Interviewer: The target is a bacterial PqqD family protein: MNASTGQLDIKFEKNPSVVTRKVAGETILVPITKSIGNEPCLYTLDDTATFLWERLDGQRTGRDLVNELALSYEVGQEQAVTDVQAFLEQLKSVELVRSL

The starting nanobody, numbered sequentially along its chain, is: QVQLQESGGGLVQAGGSLRLSCAASGHIRLIKSIGWFRQAPGKEREFVGAINWSDDSTSYADSVKDRFTISRDNAKNTVYLEMNNLKPEDTAVYYCAAELELSLIKVIGPPLLYWGQGTQVTVSS

The two are predicted to dock like this:
């Protein structure tokens, strides 16, 4: 099963209804609207996810994210594509990001 | 977003059988498990059983264990709840719910579930 390469050419931005907080060195995402499921929830991000999250600025494409991840974490291009595509799919599934 | 649609509910005689379907669409590649829940009038929603998407392992509440079976049709992205030897106390609205595998973003608190709309099952005595 091949993830869509179309994500690599799309720009992504954080959903404006999501607030980012740093608590005790952890990144916490706080949705402030009732757009997800029946119950609101909070999300925490690890270091790699935080790195990508901070670069979701409406100007970077998925490919830009891949290139920056691969450079910063010294991972192969193929692995970086896999990681970024999975991350973006997960964020979209819970409406934390929007594609442009 | 995962969207779930239940079907197959209805009226059935005690001792009878019924099969419910839960069709999944949307971000189905992220599904970790599909569970069945039910809510009888005036009661809290209770767990019935679940199937793990990766290995098809199943689990059941004690009250339905030997009578209900959960299975999956991978080609149709559909989970089934086969209910046998139905009893009047099985009367409820039955819901399916999906838990997503969010390995890269962790939910704080209870697992996030996406719910279907429910289907009524009524077992006459």
């Amino acid at each position: 099963m091949n993830a869509s390469t179309g994500q690599l050419d799309i720009k992504f931005e954080k959903n404006p209804s999501v607030v980012t907080r740093k608590v005790a060195g952890e990144t916490i995402l706080v949705p402030i609207t009732k757009s997800i499921g029946n119950e609101p929830c909070l999300y925490t991000l690890d270091d790699t996810a935080t790195f990508l999250w901070e670069r979701l600025d409406g100007q970077r494409t998925g490919r830009d994210l891949v290139n920056e991840l691969a450079l910063s974490y010294e991972v192969g291009q193929e692995q970086a594509v896999t990681d970024v595509q999975a991350f973006l799919e997960q964020l979209k599934s819970v409406e934390l990001v929007r594609s442009l | 977003q995962v969207q779930l649609q239940e079907s197959g509910g209805g009226l059935v005689q005690a001792g009878g059988s019924l099969r419910l379907s839960c069709a999944a669409s949307g971000h189905i590649r992220l599904i970790k498990s599909i569970g069945w829940f039910r809510q009888a009038p005036g009661k809290e929603r209770e767990f019935v059983g679940a199937i793990n998407w990766s290995d098809d392992s199943t689990s059941y509440a004690d009250s339905v264990k030997d009578r209900f079976t959960i299975s999956r049709d991978n080609a149709k992205n559909t989970v089934y709840l086969e209910m046998n030897n139905l009893k009047p106390e099985d009367t409820a609205v039955y819901y399916c719910a999906a838990e997503l595998e969010l390995s890269l973003i962790k939910v704080i608190g209870p697992p996030l579930l996406y719910w279907g709309q429910g289907t009524q099952v009524t077992v006459s005595s």

Designer: Every structure here is modelled, so every effect on binding is a prediction, not a measurement.

Interviewer: What does R29K+L30R do in the binder's CDR1?

Designer: R29 only grazes target E89, while L30 rests against target E89 and Q90. The variant ranks worse than the starting sequence. It has no reliable modelled placement on the target, so there are no new contacts to interpret, and neither mutation can be blamed alone.

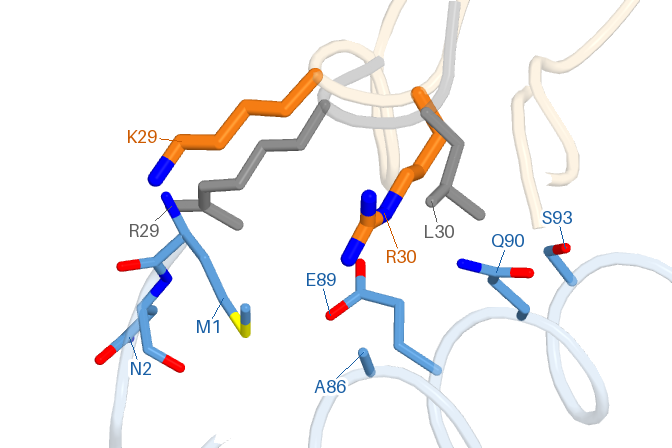
R29K+L30R near target E89, Q90 and S93, with old side chains gray, new ones orange and target residues blue. Each close-up shows one of several predicted models, with close polar atoms joined by dashes; some don't hold up in repeat predictions, and the text doesn't count them.

Interviewer: And L102V on its own, in CDR3?

Designer: L102 lies against Q90 on a target helix. With valine, predicted binding is reduced, and the binder's position becomes uncertain. The shorter, beta-branched side chain may fit that helix or its own loop less well.

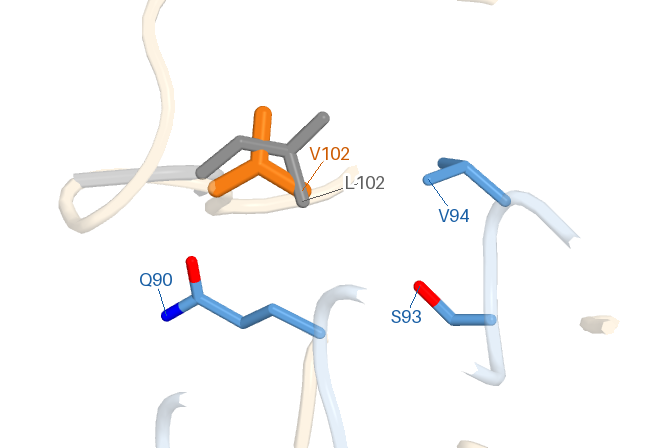
L102V beside target Q90, S93 and V94.

Interviewer: How about E101D+L102P+L112R+Y114I, all in CDR3?

Designer: E101 brushes target Q90, which L102 also contacts. L112 skims target E39, C41, Y43 and V94, and Y114 hydrogen-bonds to the backbone of target S93. This variant comes out behind in the prediction, without a dependable complex. Proline could distort the loop, and isoleucine cannot make tyrosine's hydrogen bond, but the effects are inseparable.

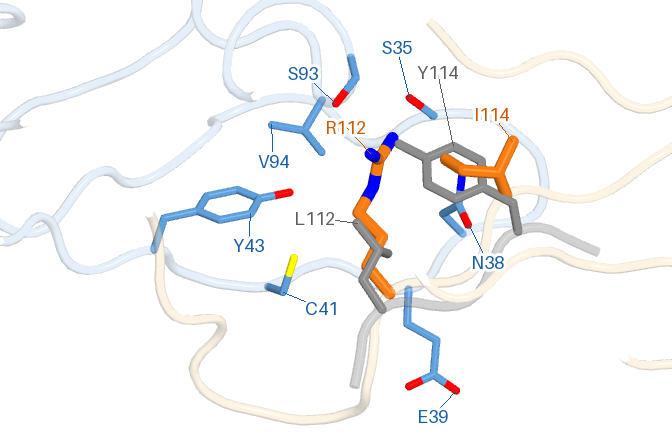
L112R and Y114I among target E39, C41, Y43, S93 and V94.

Interviewer: What happens with I105V+K106N+I108G+Y114D?

Designer: In CDR3, I105 nestles among target L45, F87, Q90 and L91. K106 and I108 pair backbone to backbone with target strand residues T44 and L42, respectively, and Y114 bonds to target S93. The combination ranks worse, with no clear binding arrangement. Trimming hydrophobic side chains along the strand is one plausible cause.

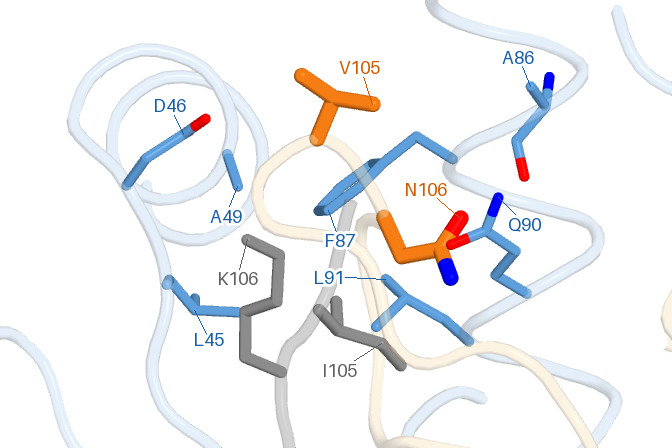
I105V and K106N near target L45, F87, Q90 and L91, with the variant laid onto the parent's pose.

Interviewer: What about L102Y+V107T?

Designer: L102 meets target Q90, and V107 sits against target C41 and Y43. Predicted binding is reduced, and the model cannot place the binder with confidence. Tyrosine adds bulk and threonine adds polarity, either of which might be responsible.

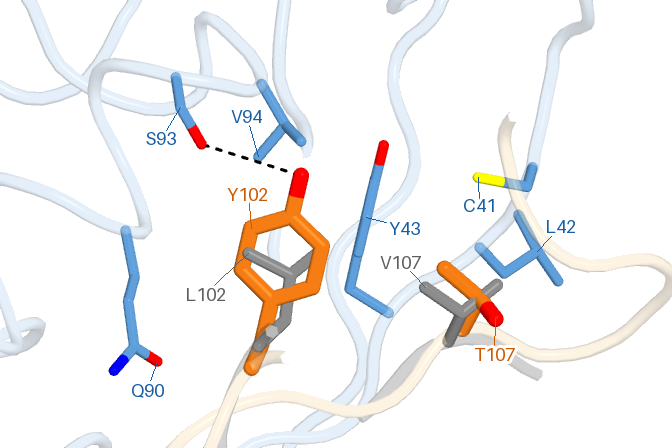
L102Y+V107T with target C41, Y43, Q90 and V94.

Interviewer: Suppose the only mutation is V107P?

Designer: This replaces the same valine, the one touching target C41 and Y43. Predicted binding is essentially unchanged, so the starting design remains the parent sequence. Proline keeps the contact with target Y43, which suggests that a compact nonpolar ring serves about as well as valine.

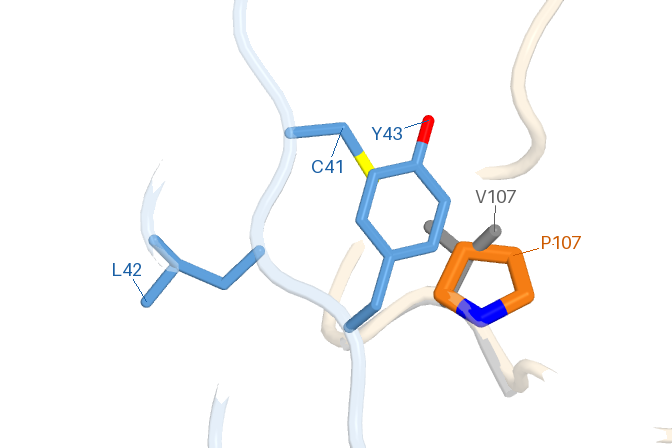
V107P next to target C41, L42 and Y43.

Interviewer: How does L102Y+L112R fare?

Designer: L102 leans on target Q90, and L112 makes glancing contacts around target C41 and Y43. The pair ranks worse and yields no trustworthy complex. Both mutations have appeared in other unfavorable combinations, but neither appears alone.

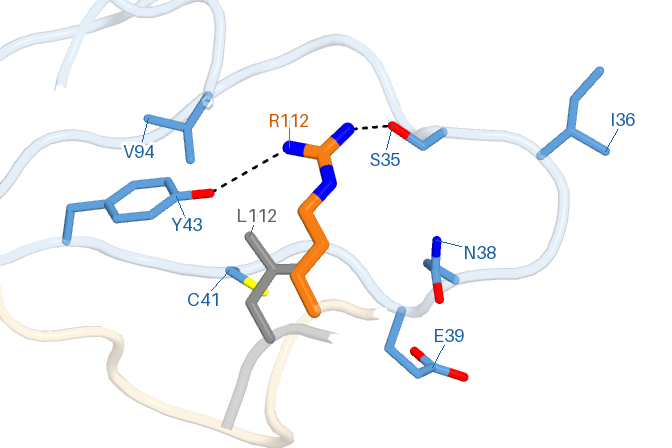
L112R near target I36, E39, C41 and Y43.

Interviewer: What comes of S103T+L104W in CDR3?

Designer: Both original residues hydrogen-bond through their backbones to target Q90, and L104 also touches target A86, F87 and Q90. This variant comes out far ahead in the prediction and becomes the parent sequence.

Both backbone bonds persist, and T103 adds a side-chain hydrogen bond to target Q90. W104 keeps leucine's partners and extends to target T48, A49, L52 and D83, although binder I105 loses contact with target F87 and Q90. The broad indole ring probably fills space between the helices that leucine leaves open, but threonine may share the credit.

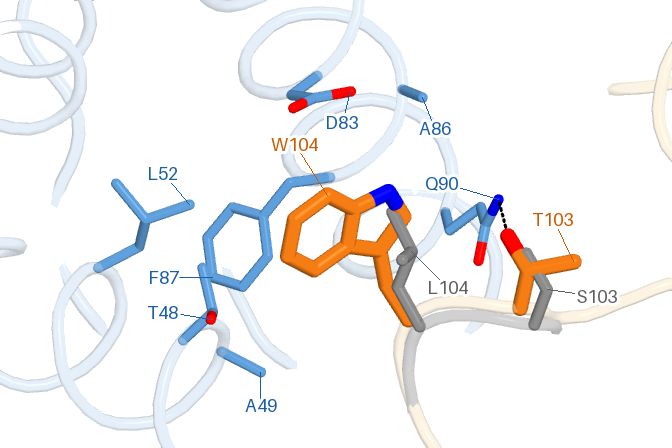
S103T+L104W among target T48, A49, L52, D83, A86, F87 and Q90.

Interviewer: On that parent sequence, what does Y114F do?

Designer: Y114 now touches target N38 as well as bonding to the backbone of target S93. Predicted binding is improved, and the mutation is carried forward. F114 rests against target I36 instead. Removing the hydroxyl may let the ring settle on a nonpolar neighbor, and the hydrogen bond appears dispensable.

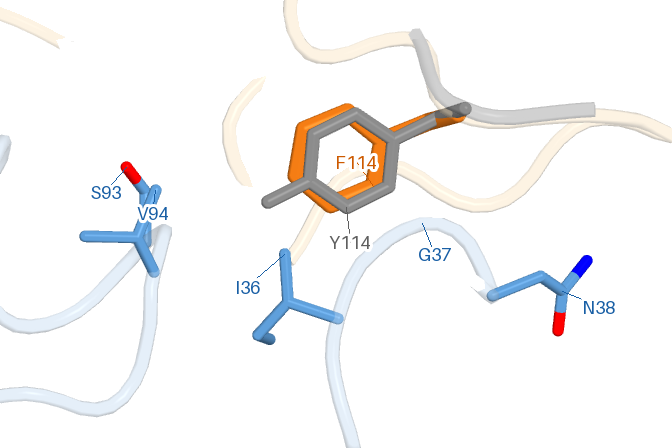
Y114F near target I36, N38 and S93.

Interviewer: And R29S+L102F+W104F+F114Y?

Designer: In this parent sequence, R29 forms a salt bridge with target E89, L102 meets target Q90, W104 spans the helices, and F114 touches target I36. The variant ranks far worse.

S29 hydrogen-bonds to target E89, F102 contacts target Q90 and V94, and Y114 only skims target S93 and V94. F104 gains a backbone bond with target D46 but no longer presses against target L52 or Q90. The smaller ring may fill that space poorly, though the variant also undoes the favorable Y114F.

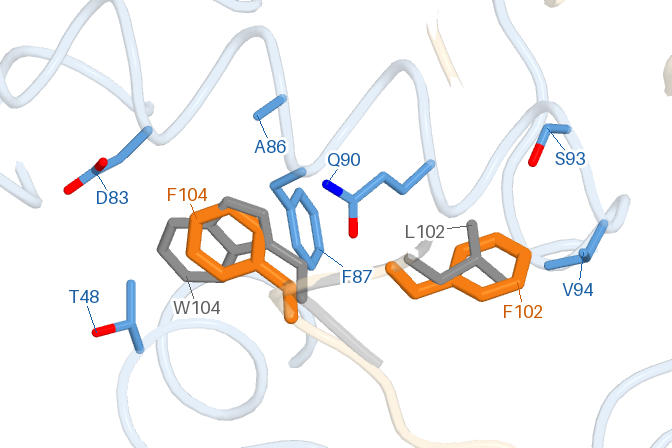
W104F and L102F with target T48, D83, F87, Q90 and V94.

Interviewer: What is the result of R29N+L30F+I105A+I108R?

Designer: R29 pairs with target E89, and L30 contacts target E89 and Q90. I105 sits among target Y43, L45, L91 and L96, while I108 covers target L42, Y43 and T44. Predicted binding is sharply reduced, with no credible placement. Alanine may leave a hydrophobic hollow unfilled, and arginine may suit the strand poorly, but neither is isolated.

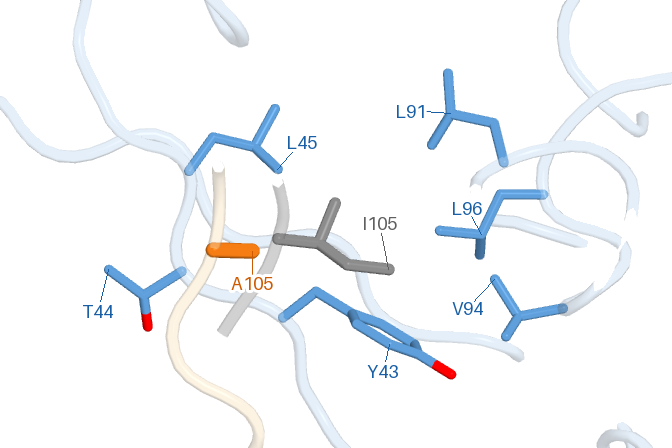
I105A amid target Y43, L45, L91 and L96.

Interviewer: What if the mutation is just I105M?

Designer: Isoleucine occupies that hydrophobic patch of target Y43, L45, L91 and L96. Methionine ranks about the same, so the parent sequence stays. M105 touches target Y43, Q90 and L91, while binder I108 loses its contact with target Y43. It looks like an even trade between similarly sized nonpolar side chains.

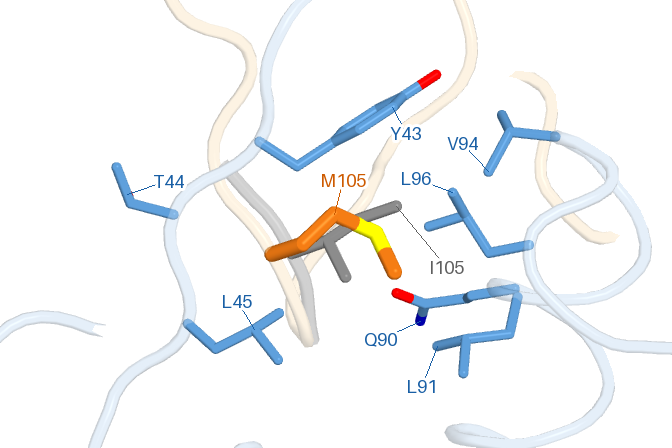
I105M with target Y43, L45, Q90, L91 and L96.

Interviewer: Where does L30Y+L100R+T103V+I108V land?

Designer: L30 lies against target E89 and Q90, and L100 in CDR3 grazes target S93. T103 hydrogen-bonds to target Q90, and I108 runs along target L42 to T44. The variant falls far behind in the prediction, and its binding arrangement is unresolved. Valine lacks threonine's hydroxyl, which may matter, but the other mutations could contribute just as much.

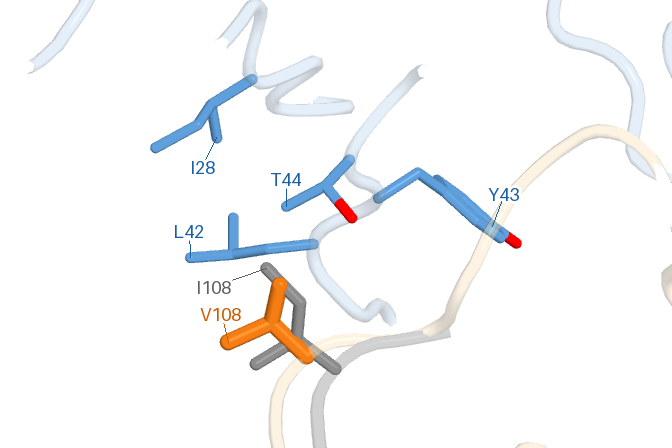
I108V beside target I28, L42, Y43 and T44.

Interviewer: How about R29N+I105M+V107P+L112P?

Designer: R29 makes the salt bridge to target E89, and I105 fills the patch around target L91. V107 touches target C41 and Y43, and L112 now contacts target I36 and C41. This variant ranks better, and all four mutations enter the parent sequence.

N29 hydrogen-bonds to target E89, and M105 meets target Y43, Q90 and L91. P107 keeps target Y43 and P112 keeps target C41, while binder Q1 loses a backbone bond with target S93. These contacts don't explain the gain. The prolines might stiffen CDR3 in a useful shape, though V107P alone is neutral in the starting design.

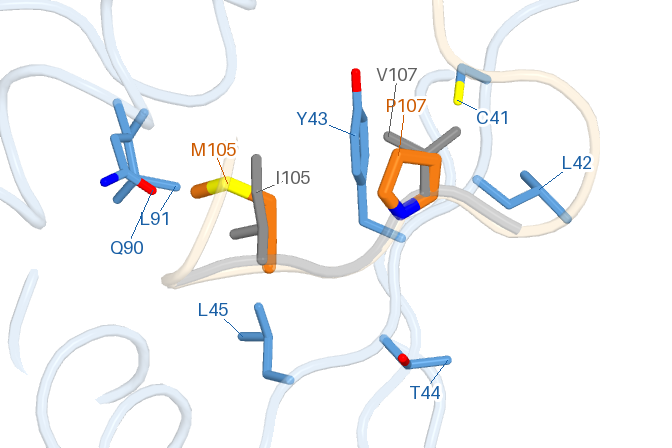
I105M and V107P near target C41, Y43, Q90 and L91.

Interviewer: What does H27K+L102Q do?

Designer: H27 in CDR1 rests on target S93, and L102 on target Q90. Predicted binding is greatly reduced. K27 forms a salt bridge with target E89, but Q102 only brushes target Y43, Q90 and V94. Binder Q1 also lets go of target E95, and binder L30 of target Q90. The new charge pair apparently cannot make up for looser packing along the helix.

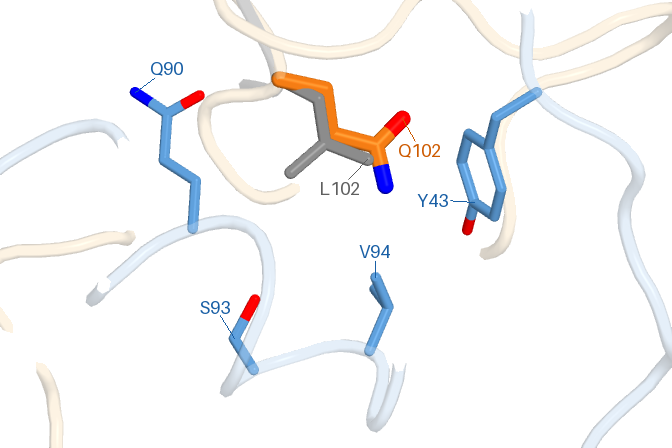
L102Q beside target Y43, Q90, S93 and V94.

Interviewer: And W104F+M105L+P112V+F114Y?

Designer: W104 bridges the helices, M105 touches target Y43, Q90 and L91, and P112 meets target C41. F114 by now only grazes target S93 and V94. The set ranks far worse.

F104 again gives up packing against target L52 and Q90. L105 contacts target Y43, L91 and L96, V112 keeps target C41, and Y114 stays peripheral. Both variants containing W104F fare badly, consistent with a need for the larger ring, but both also contain F114Y.

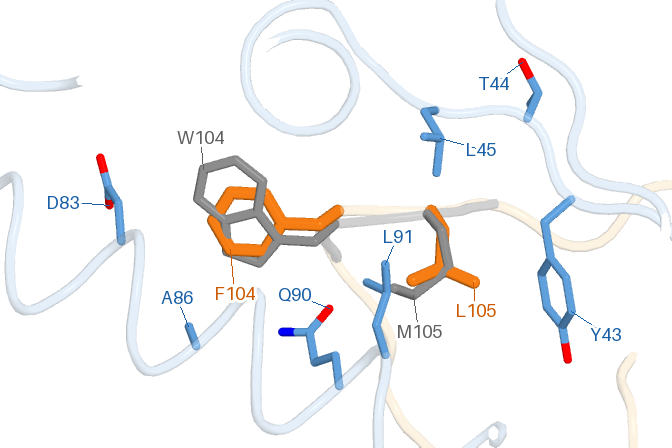
W104F and M105L with target Y43, D83, A86, Q90 and L91.

Interviewer: What happens with L30R+K106R+I108P+F114Y?

Designer: L30 touches target E89 and Q90, K106 and I108 make the backbone bonds to target T44 and L42, and F114 skims target S93 and V94. In the prediction this comes out far behind, with no reliable complex. Proline has no backbone NH, so at binder position 108 it could disrupt strand pairing, though that is only one candidate cause.

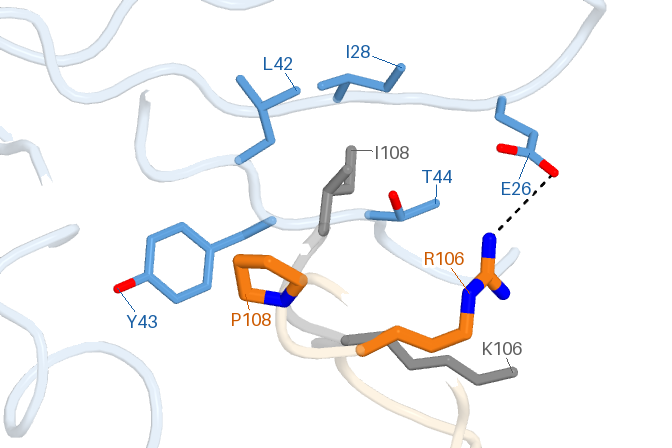
I108P and K106R along target I28, L42, Y43 and T44.

Interviewer: What about L102A+P107G?

Designer: L102 contacts target Q90, and P107 contacts target Y43. Predicted binding is much reduced, and the binder has no well-defined position. Both mutations remove nonpolar surface and glycine adds flexibility, so lost packing and a looser loop are both plausible reasons.

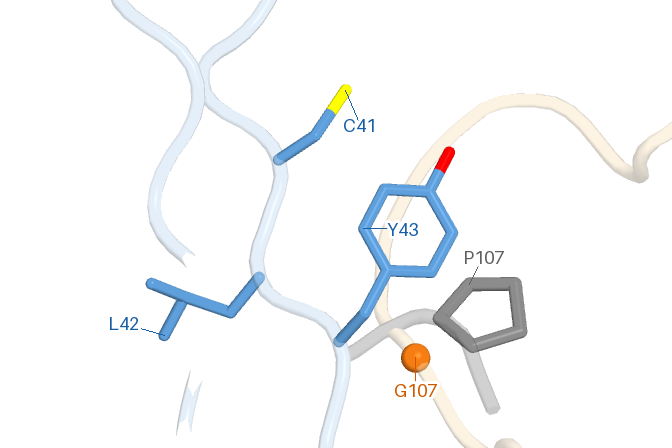
P107G next to target C41, L42 and Y43.

Interviewer: Which design ranks best overall?

Designer: The one carrying R29N+S103T+L104W+I105M+V107P+L112P+Y114F. It ranks far better than the start, and its interface is predicted with confidence.

Its sequence is: QVQLQESGGGLVQAGGSLRLSCAASGHINLIKSIGWFRQAPGKEREFVGAINWSDDSTSYADSVKDRFTISRDNAKNTVYLEMNNLKPEDTAVYYCAAELELTWMKPIGPPPLFWGQGTQVTVSS

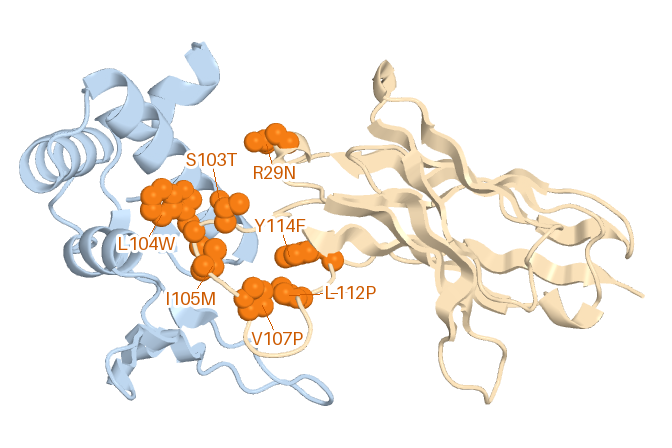
The whole final complex, with the target pale blue, the binder pale orange and side chains that differ from the start as orange spheres.

Interviewer: So what does this target want from a binder?

Designer: The predictions favor a CDR3 that pairs with the target's strand while pressing nonpolar side chains against its helices. Binder positions 106 and 108 supply the backbone bonds to target T44 and L42, with isoleucine at 108 covering that stretch. The largest predicted gain comes from threonine at 103 together with tryptophan at 104, one bonding to target Q90 and the other reaching from target L52 to F87.

Elsewhere on the binder, they favor leucine at 102, isoleucine or methionine at 105, valine or proline at 107, and phenylalanine over tyrosine at 114. Proline at 112 fits as part of a combination. In CDR1, the best design keeps H27 and L30 against the helix and offers target E89 a polar partner at 29.

The predictions argue against replacing binder L102, since every variant that does so ranks worse, including valine alone. They also discourage shrinking W104, putting small residues at 105, and replacing L30 or I108, though those warnings rest on variants with several mutations at once.